# Reshaping an antibody against a transposase domain

Let's begin with an arginine. It sat on a strand of our target, an IS4-like transposase domain-containing protein from an unclassified Sporosarcina, and both chains of the starting antibody Fv met it: VH with a salt bridge, VL with backbone hydrogen bonds.

The target: MQFLLRVRKTFRVETIRAYKPTHPYVKRNNLVSILTRKEICQYIEFVDEEGTTFHLLTNRLDLSETKILETYKNRWYIELFFKWIKQHLRVNHLFSHSPKGIWNQMFITLITFALI

The starting Fv: VH: DVQLQESGPSLVKPSQTLSLTCSVTGDSITYMPWSWIRKFPGNRLEYMGYVNSSGYPYYNPSLKSRISITRDTSKNQYYLDLNSVTTEDTATYYCANDYFVYWGQGTLVTVSA VL: DIVLTQSPATLSVTPGNSVSLSCRASQSVGKALHWYQQKSHESPRLLIKAASILDSGIPSRFSGSGSGTDFTLSINSVETEDFGMYFCQQIYTENATFGGGTKLEIK

Numbering runs sequentially along each chain, which makes that residue target Arg17; binder residues carry the label VH or VL. Nothing was measured experimentally: structures and binding effects alike were predicted by computer.

## 1. VH F100Y

VH Phe100, in CDR-H3, lay against target Arg17, and F100Y added a hydroxyl to its ring. This was predicted to impair binding severely. No reliable pose emerged, perhaps because the hydroxyl found neither room nor a partner.

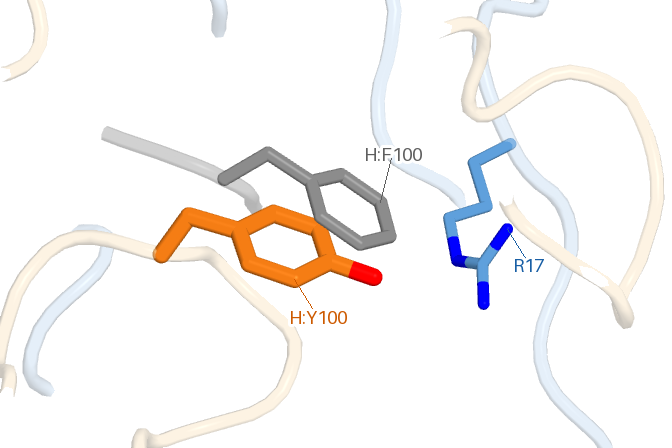
VH F100Y beside target Arg17, with the old side chain gray, the new one orange and the target's residues blue. Each close-up shows one of several predicted models, with close polar atoms joined by dashes; the text follows the consensus of the predictions, so the two can differ.

## 2. VL A32L

Over in CDR-L1, A32L enlarged an alanine that rested on target Ile16. The design ranked far lower than the baseline and could not be placed with confidence. Leucine usually suits a hydrophobic neighbour, so size was the likely problem.

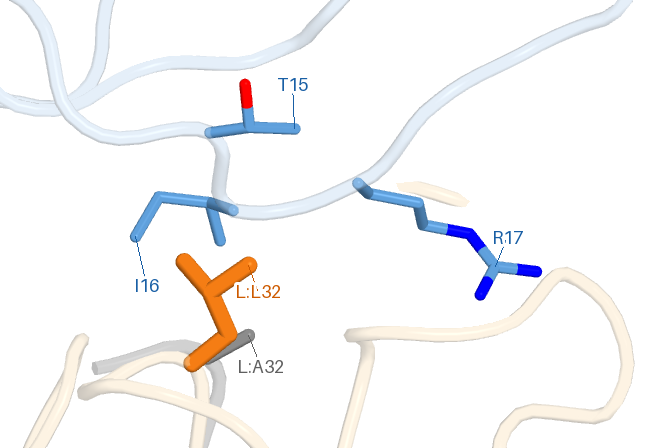
VL A32L laid onto the earlier pose, with target Thr15, Ile16 and Arg17.

## 3. VH Y31S/S54N

Now consider a pair. Y31S removed a CDR-H1 ring that leaned on target Asp62, while S54N replaced a CDR-H2 serine that touched and hydrogen-bonded to target Thr22. The modelled interface improved greatly, and both changes entered the baseline.

VH Ser31 only grazed target Asp62, Leu63 and Ser64, while VH Asn54 stayed against target Thr22 and bonded to its backbone. Shedding bulk or gaining the amide's reach may have helped; neither was tested alone.

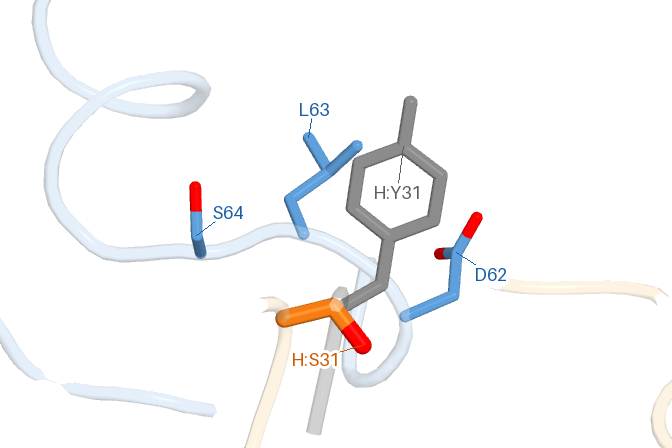
VH Y31S with target Asp62, Leu63 and Ser64.

## 4. VH Y99L / VL E94V

VH Tyr99, in CDR-H3, contacted target Tyr19, Leu31 and Leu61, and VL Glu94, in CDR-L3, made a backbone hydrogen bond to target Arg17. With leucine and valine in their places, the Fv was predicted to bind far worse, and its position became uncertain. Losing the broad ring could have been responsible, as could a branched valine distorting the loop.

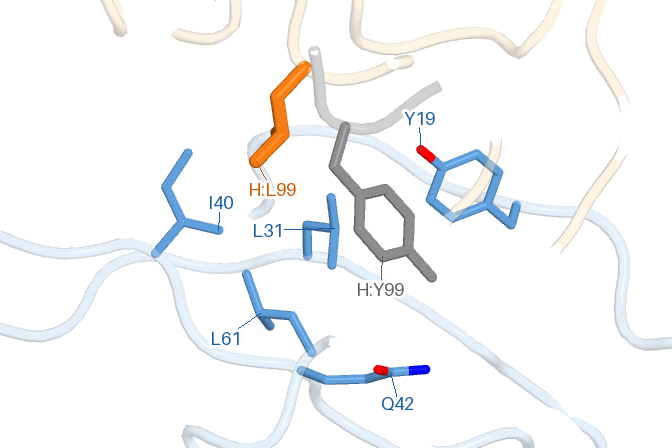
VH Y99L with target Tyr19, Leu31, Ile40, Gln42 and Leu61.

## 5. VL G30L

G30L gave a side chain to a CDR-L1 glycine that skimmed target Glu14. This design ranked lower.

The leucine merely brushed target Thr15. Elsewhere, backbone hydrogen bonds appeared from VH Ser31 to target Ser64 and from VH Asp98 to target Arg17, while VH Asp27 approached target Asp62. Repulsion between those acids, or the loss of glycine's flexibility, may have outweighed the new bonds.

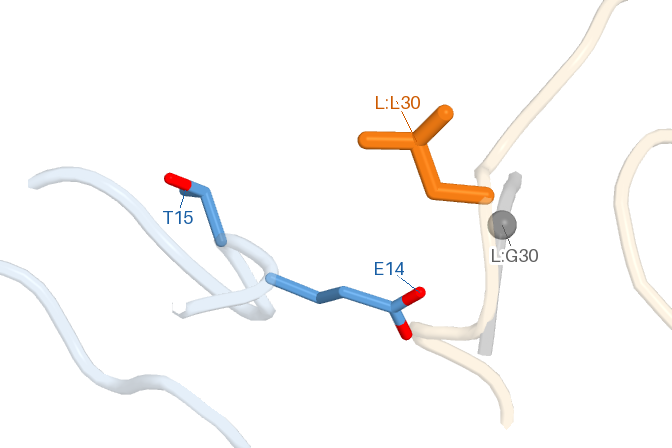
VL G30L with target Glu14 and Thr15.

## 6. VH P57A

What about a residue with no lasting target contact? P57A replaced such a proline in CDR-H2. The change was predicted to be advantageous and was carried forward.

The alanine made no steady contact either, but neighbouring VH Tyr56 now settled against target Lys20, while VH Asn54 lost its bond to the backbone of target Thr22. Removing proline's constraint probably let the loop rearrange.

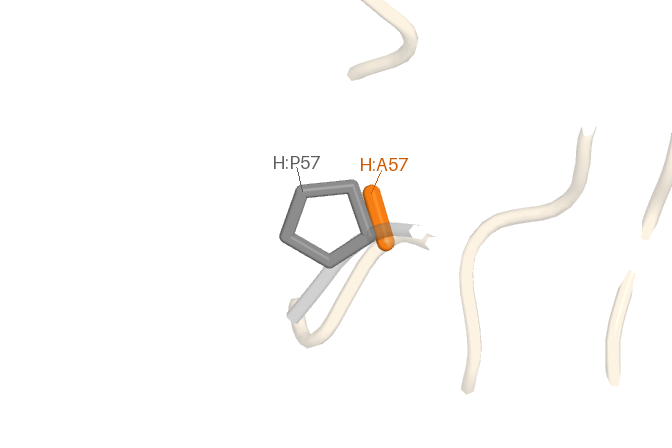
VH P57A, with no target residue near enough to be drawn.

## 7. VL A96R

VL Ala96, in CDR-L3, just reached target Arg17, and A96R made it an arginine too. That was predicted to be highly damaging, leaving no trustworthy pose. A long, positive side chain plausibly crowded and repelled the target's own.

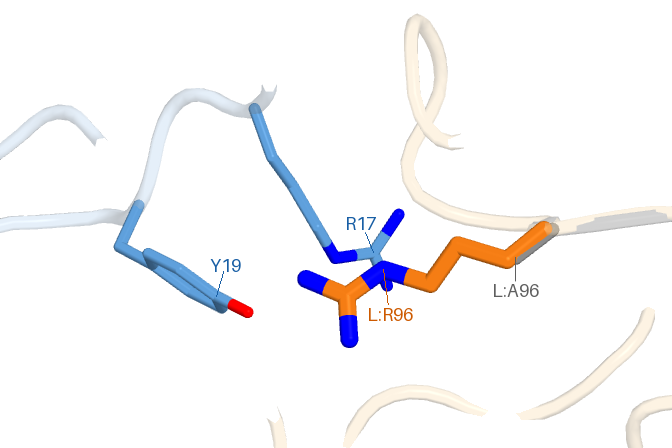
VL A96R laid onto the earlier pose, with target Arg17 and Tyr19.

## 8. VL A96I

The same alanine at the edge of target Arg17 next became isoleucine. Predicted binding was worse than the baseline's. The isoleucine did press against the arginine, but VH Phe100 lost its contact there. Together, the two substitutions suggested that this position had little spare room.

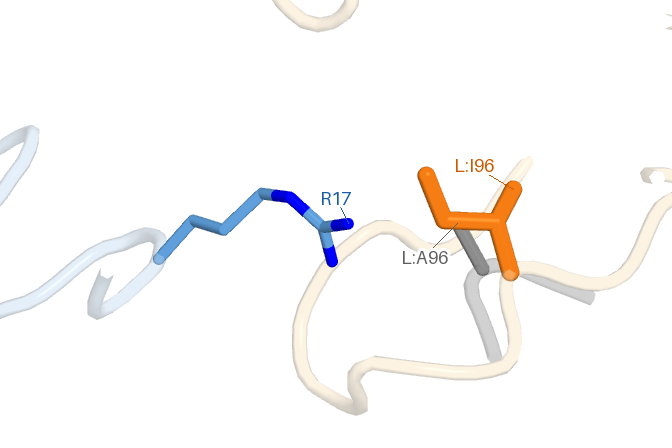
VL A96I with target Arg17.

## 9. VH Y56E / VL I91D

Here two acids came in. One replaced VH Tyr56, which lay on target Lys20; the other replaced VL Ile91 of CDR-L3, which touched target Ile16 and Arg17 and made a backbone hydrogen bond to the latter. The design ranked far lower, with no dependable pose.

Opposite charges can attract, but these may not have repaid the lost packing. We could not separate their effects.

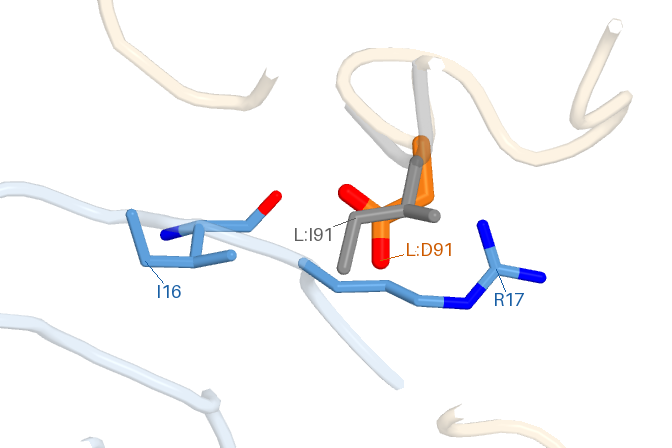
VL I91D laid onto the earlier pose, with target Ile16 and Arg17.

## 10. VH D98S / VL G30D

VH Asp98, in CDR-H3, formed the salt bridge with target Arg17, and also touched and hydrogen-bonded to target Tyr19. It became serine, while VL Gly30, beside target Glu14, became aspartate. The pair was predicted to impair binding heavily, and no convincing complex formed. Losing the salt bridge was a natural suspect, though placing an acid near target Glu14 could also have contributed.

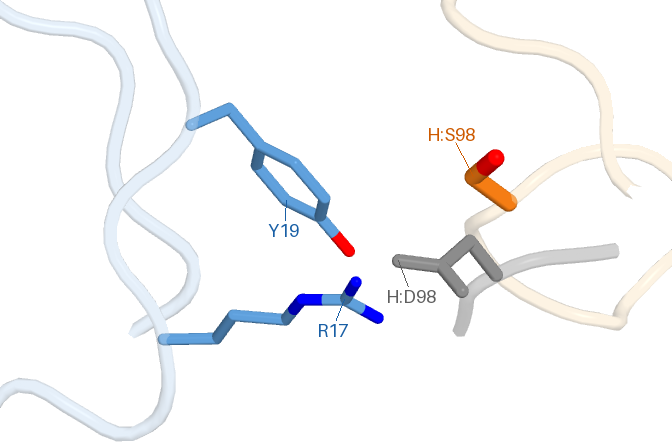
VH D98S with target Arg17 and Tyr19.

## 11. VL I91Y

Back at VL Ile91, I91Y put an aromatic ring where isoleucine had met target Ile16 and Arg17. The modelled interface deteriorated sharply, until the pose itself was in doubt. This spot seemed to require isoleucine's compact, nonpolar shape.

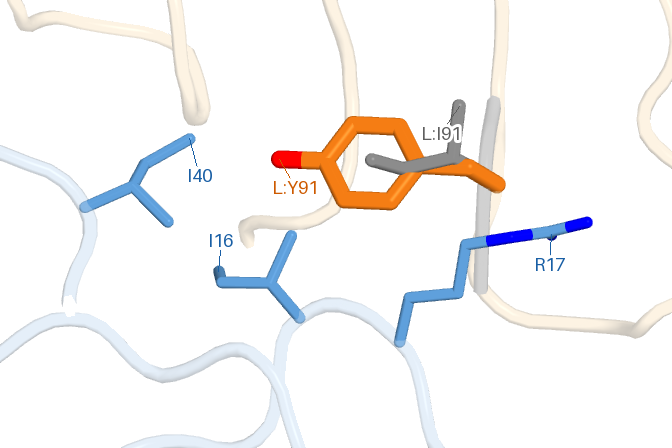
VL I91Y laid onto the earlier pose, with target Ile16, Arg17 and Ile40.

## 12. VH Y50T

Y50T shortened a CDR-H2 residue whose ring met target Tyr19. The resulting Fv was predicted to bind much worse.

Threonine kept no stable hold on the target. Although VH Asp98 gained a backbone hydrogen bond to target Arg17, the bonds from VH Tyr47 to target Arg17 and VH Ser53 to target Thr22 disappeared, and VH Tyr56 left target Lys20. The ring apparently supported its neighbours as well.

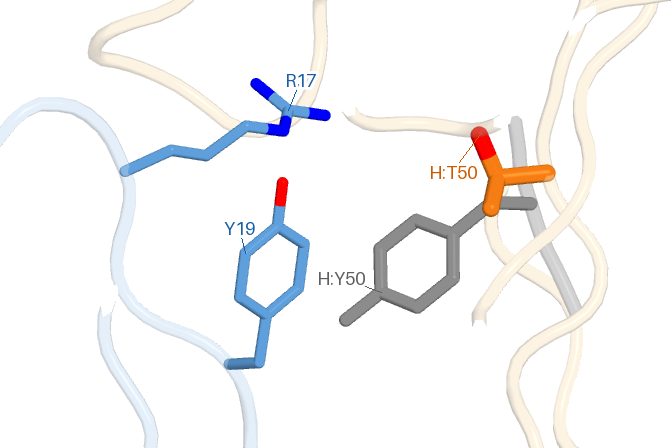
VH Y50T with target Arg17 and Tyr19.

## 13. VL E94Q

E94Q neutralized the CDR-L3 glutamate whose backbone bonded to target Arg17. This ranked lower, even though the bond survived. The contacts offered no explanation, but longer-range attraction to the arginine may have mattered.

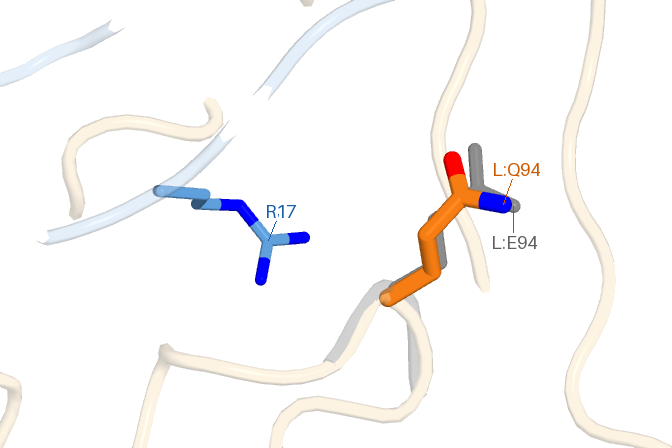
VL E94Q with target Arg17.

## 14. VL I53Y

In CDR-L2, I53Y replaced an isoleucine lying against target Lys38 and Glu39. The change was predicted to be damaging. Tyrosine kept both contacts and added target Ser33, so touching more of the target was not enough, and the cause remained unclear.

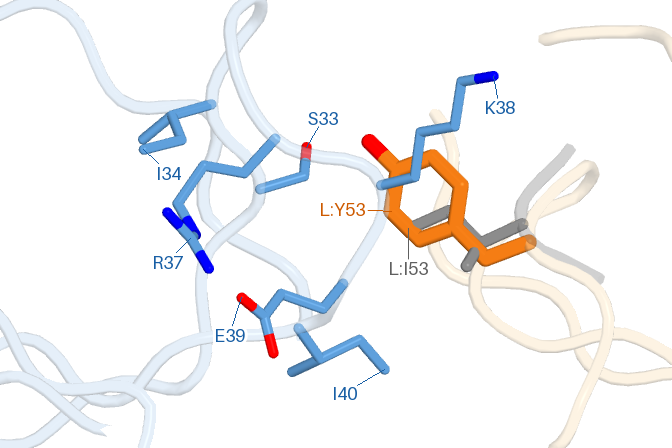
VL I53Y with target Ser33, Lys38, Glu39 and their neighbours.

## 15. VH P33K/Y99F

P33K put lysine in place of a CDR-H1 proline resting on target Tyr19, and Y99F took the hydroxyl from the ring contacting target Tyr19, Leu31 and Leu61. Together they ranked far below the baseline. The model gave no secure placement, and this pair alone could not tell us which change was responsible.

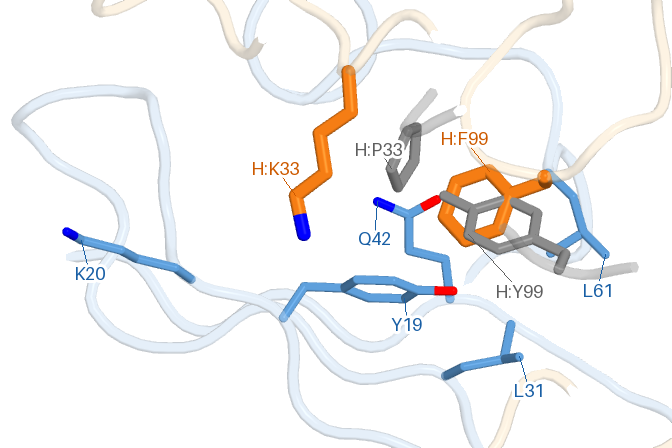
VH P33K/Y99F with target Tyr19, Lys20, Leu31, Gln42 and Leu61.

## 16. VH Y99F

Now take Y99F by itself, at the same patch of target Tyr19, Leu31 and Leu61. It was predicted to be tolerated, ranking about level, and the baseline stayed as it was.

Phenylalanine preserved those contacts, so the hydroxyl appeared dispensable. That pointed to P33K in the previous design, perhaps because lysine could not reproduce proline's close fit against target Tyr19.

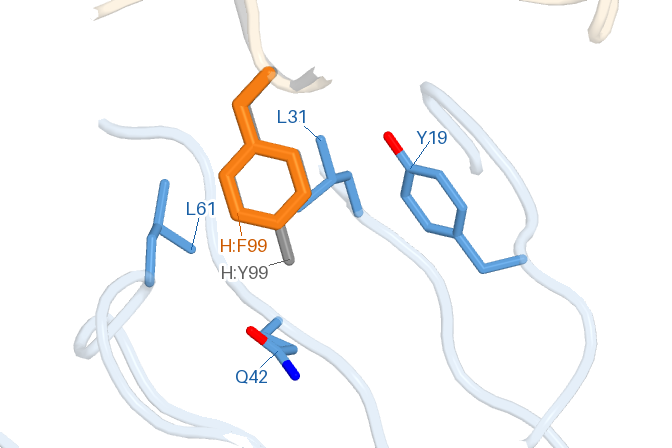
VH Y99F with target Tyr19, Leu31, Gln42 and Leu61.

## What the target wanted

The best design carried VH Y31S/S54N/P57A and ranked far higher than the start, with a confidently predicted interface.

Its sequence: VH: DVQLQESGPSLVKPSQTLSLTCSVTGDSITSMPWSWIRKFPGNRLEYMGYVNSNGYAYYNPSLKSRISITRDTSKNQYYLDLNSVTTEDTATYYCANDYFVYWGQGTLVTVSA VL: DIVLTQSPATLSVTPGNSVSLSCRASQSVGKALHWYQQKSHESPRLLIKAASILDSGIPSRFSGSGSGTDFTLSINSVETEDFGMYFCQQIYTENATFGGGTKLEIK

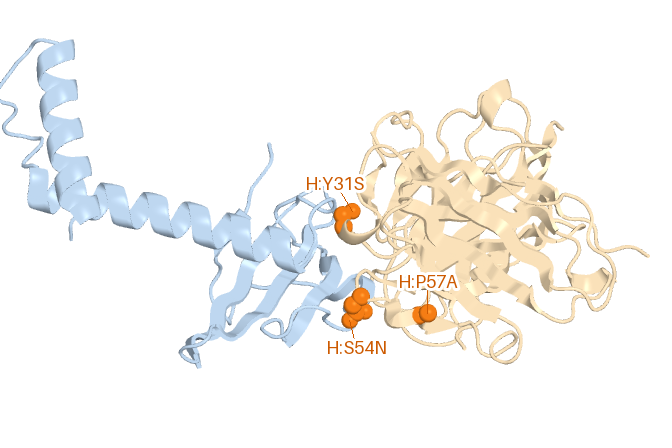
The whole final complex, with the target pale blue, the binder pale orange and the side chains changed from the start as orange spheres.

So what should you take away? The predictions favored a close-fitting core around target Ile16, Arg17 and Tyr19. For the arginine, that meant keeping aspartate at VH 98, phenylalanine at VH 100, the hydrogen bond from VH Tyr47, and the backbone bonds from VL Ile91, Thr93 and Glu94, with the glutamate's charge intact. Target Tyr19 was best served by VH Pro33 and aromatic rings at VH 50 and 99, the latter either tyrosine or phenylalanine. Target Ile16 suited the compact, nonpolar VL Ala32 and Ile91.

The predicted gains lay outside that core, with serine at VH 31 and asparagine at VH 54 taken together, and alanine at VH 57. The predictions argued against adding bulk at VL 30, 32, 53, 91 or 96, putting a hydroxyl on VH Phe100, or trading established packing for new charges.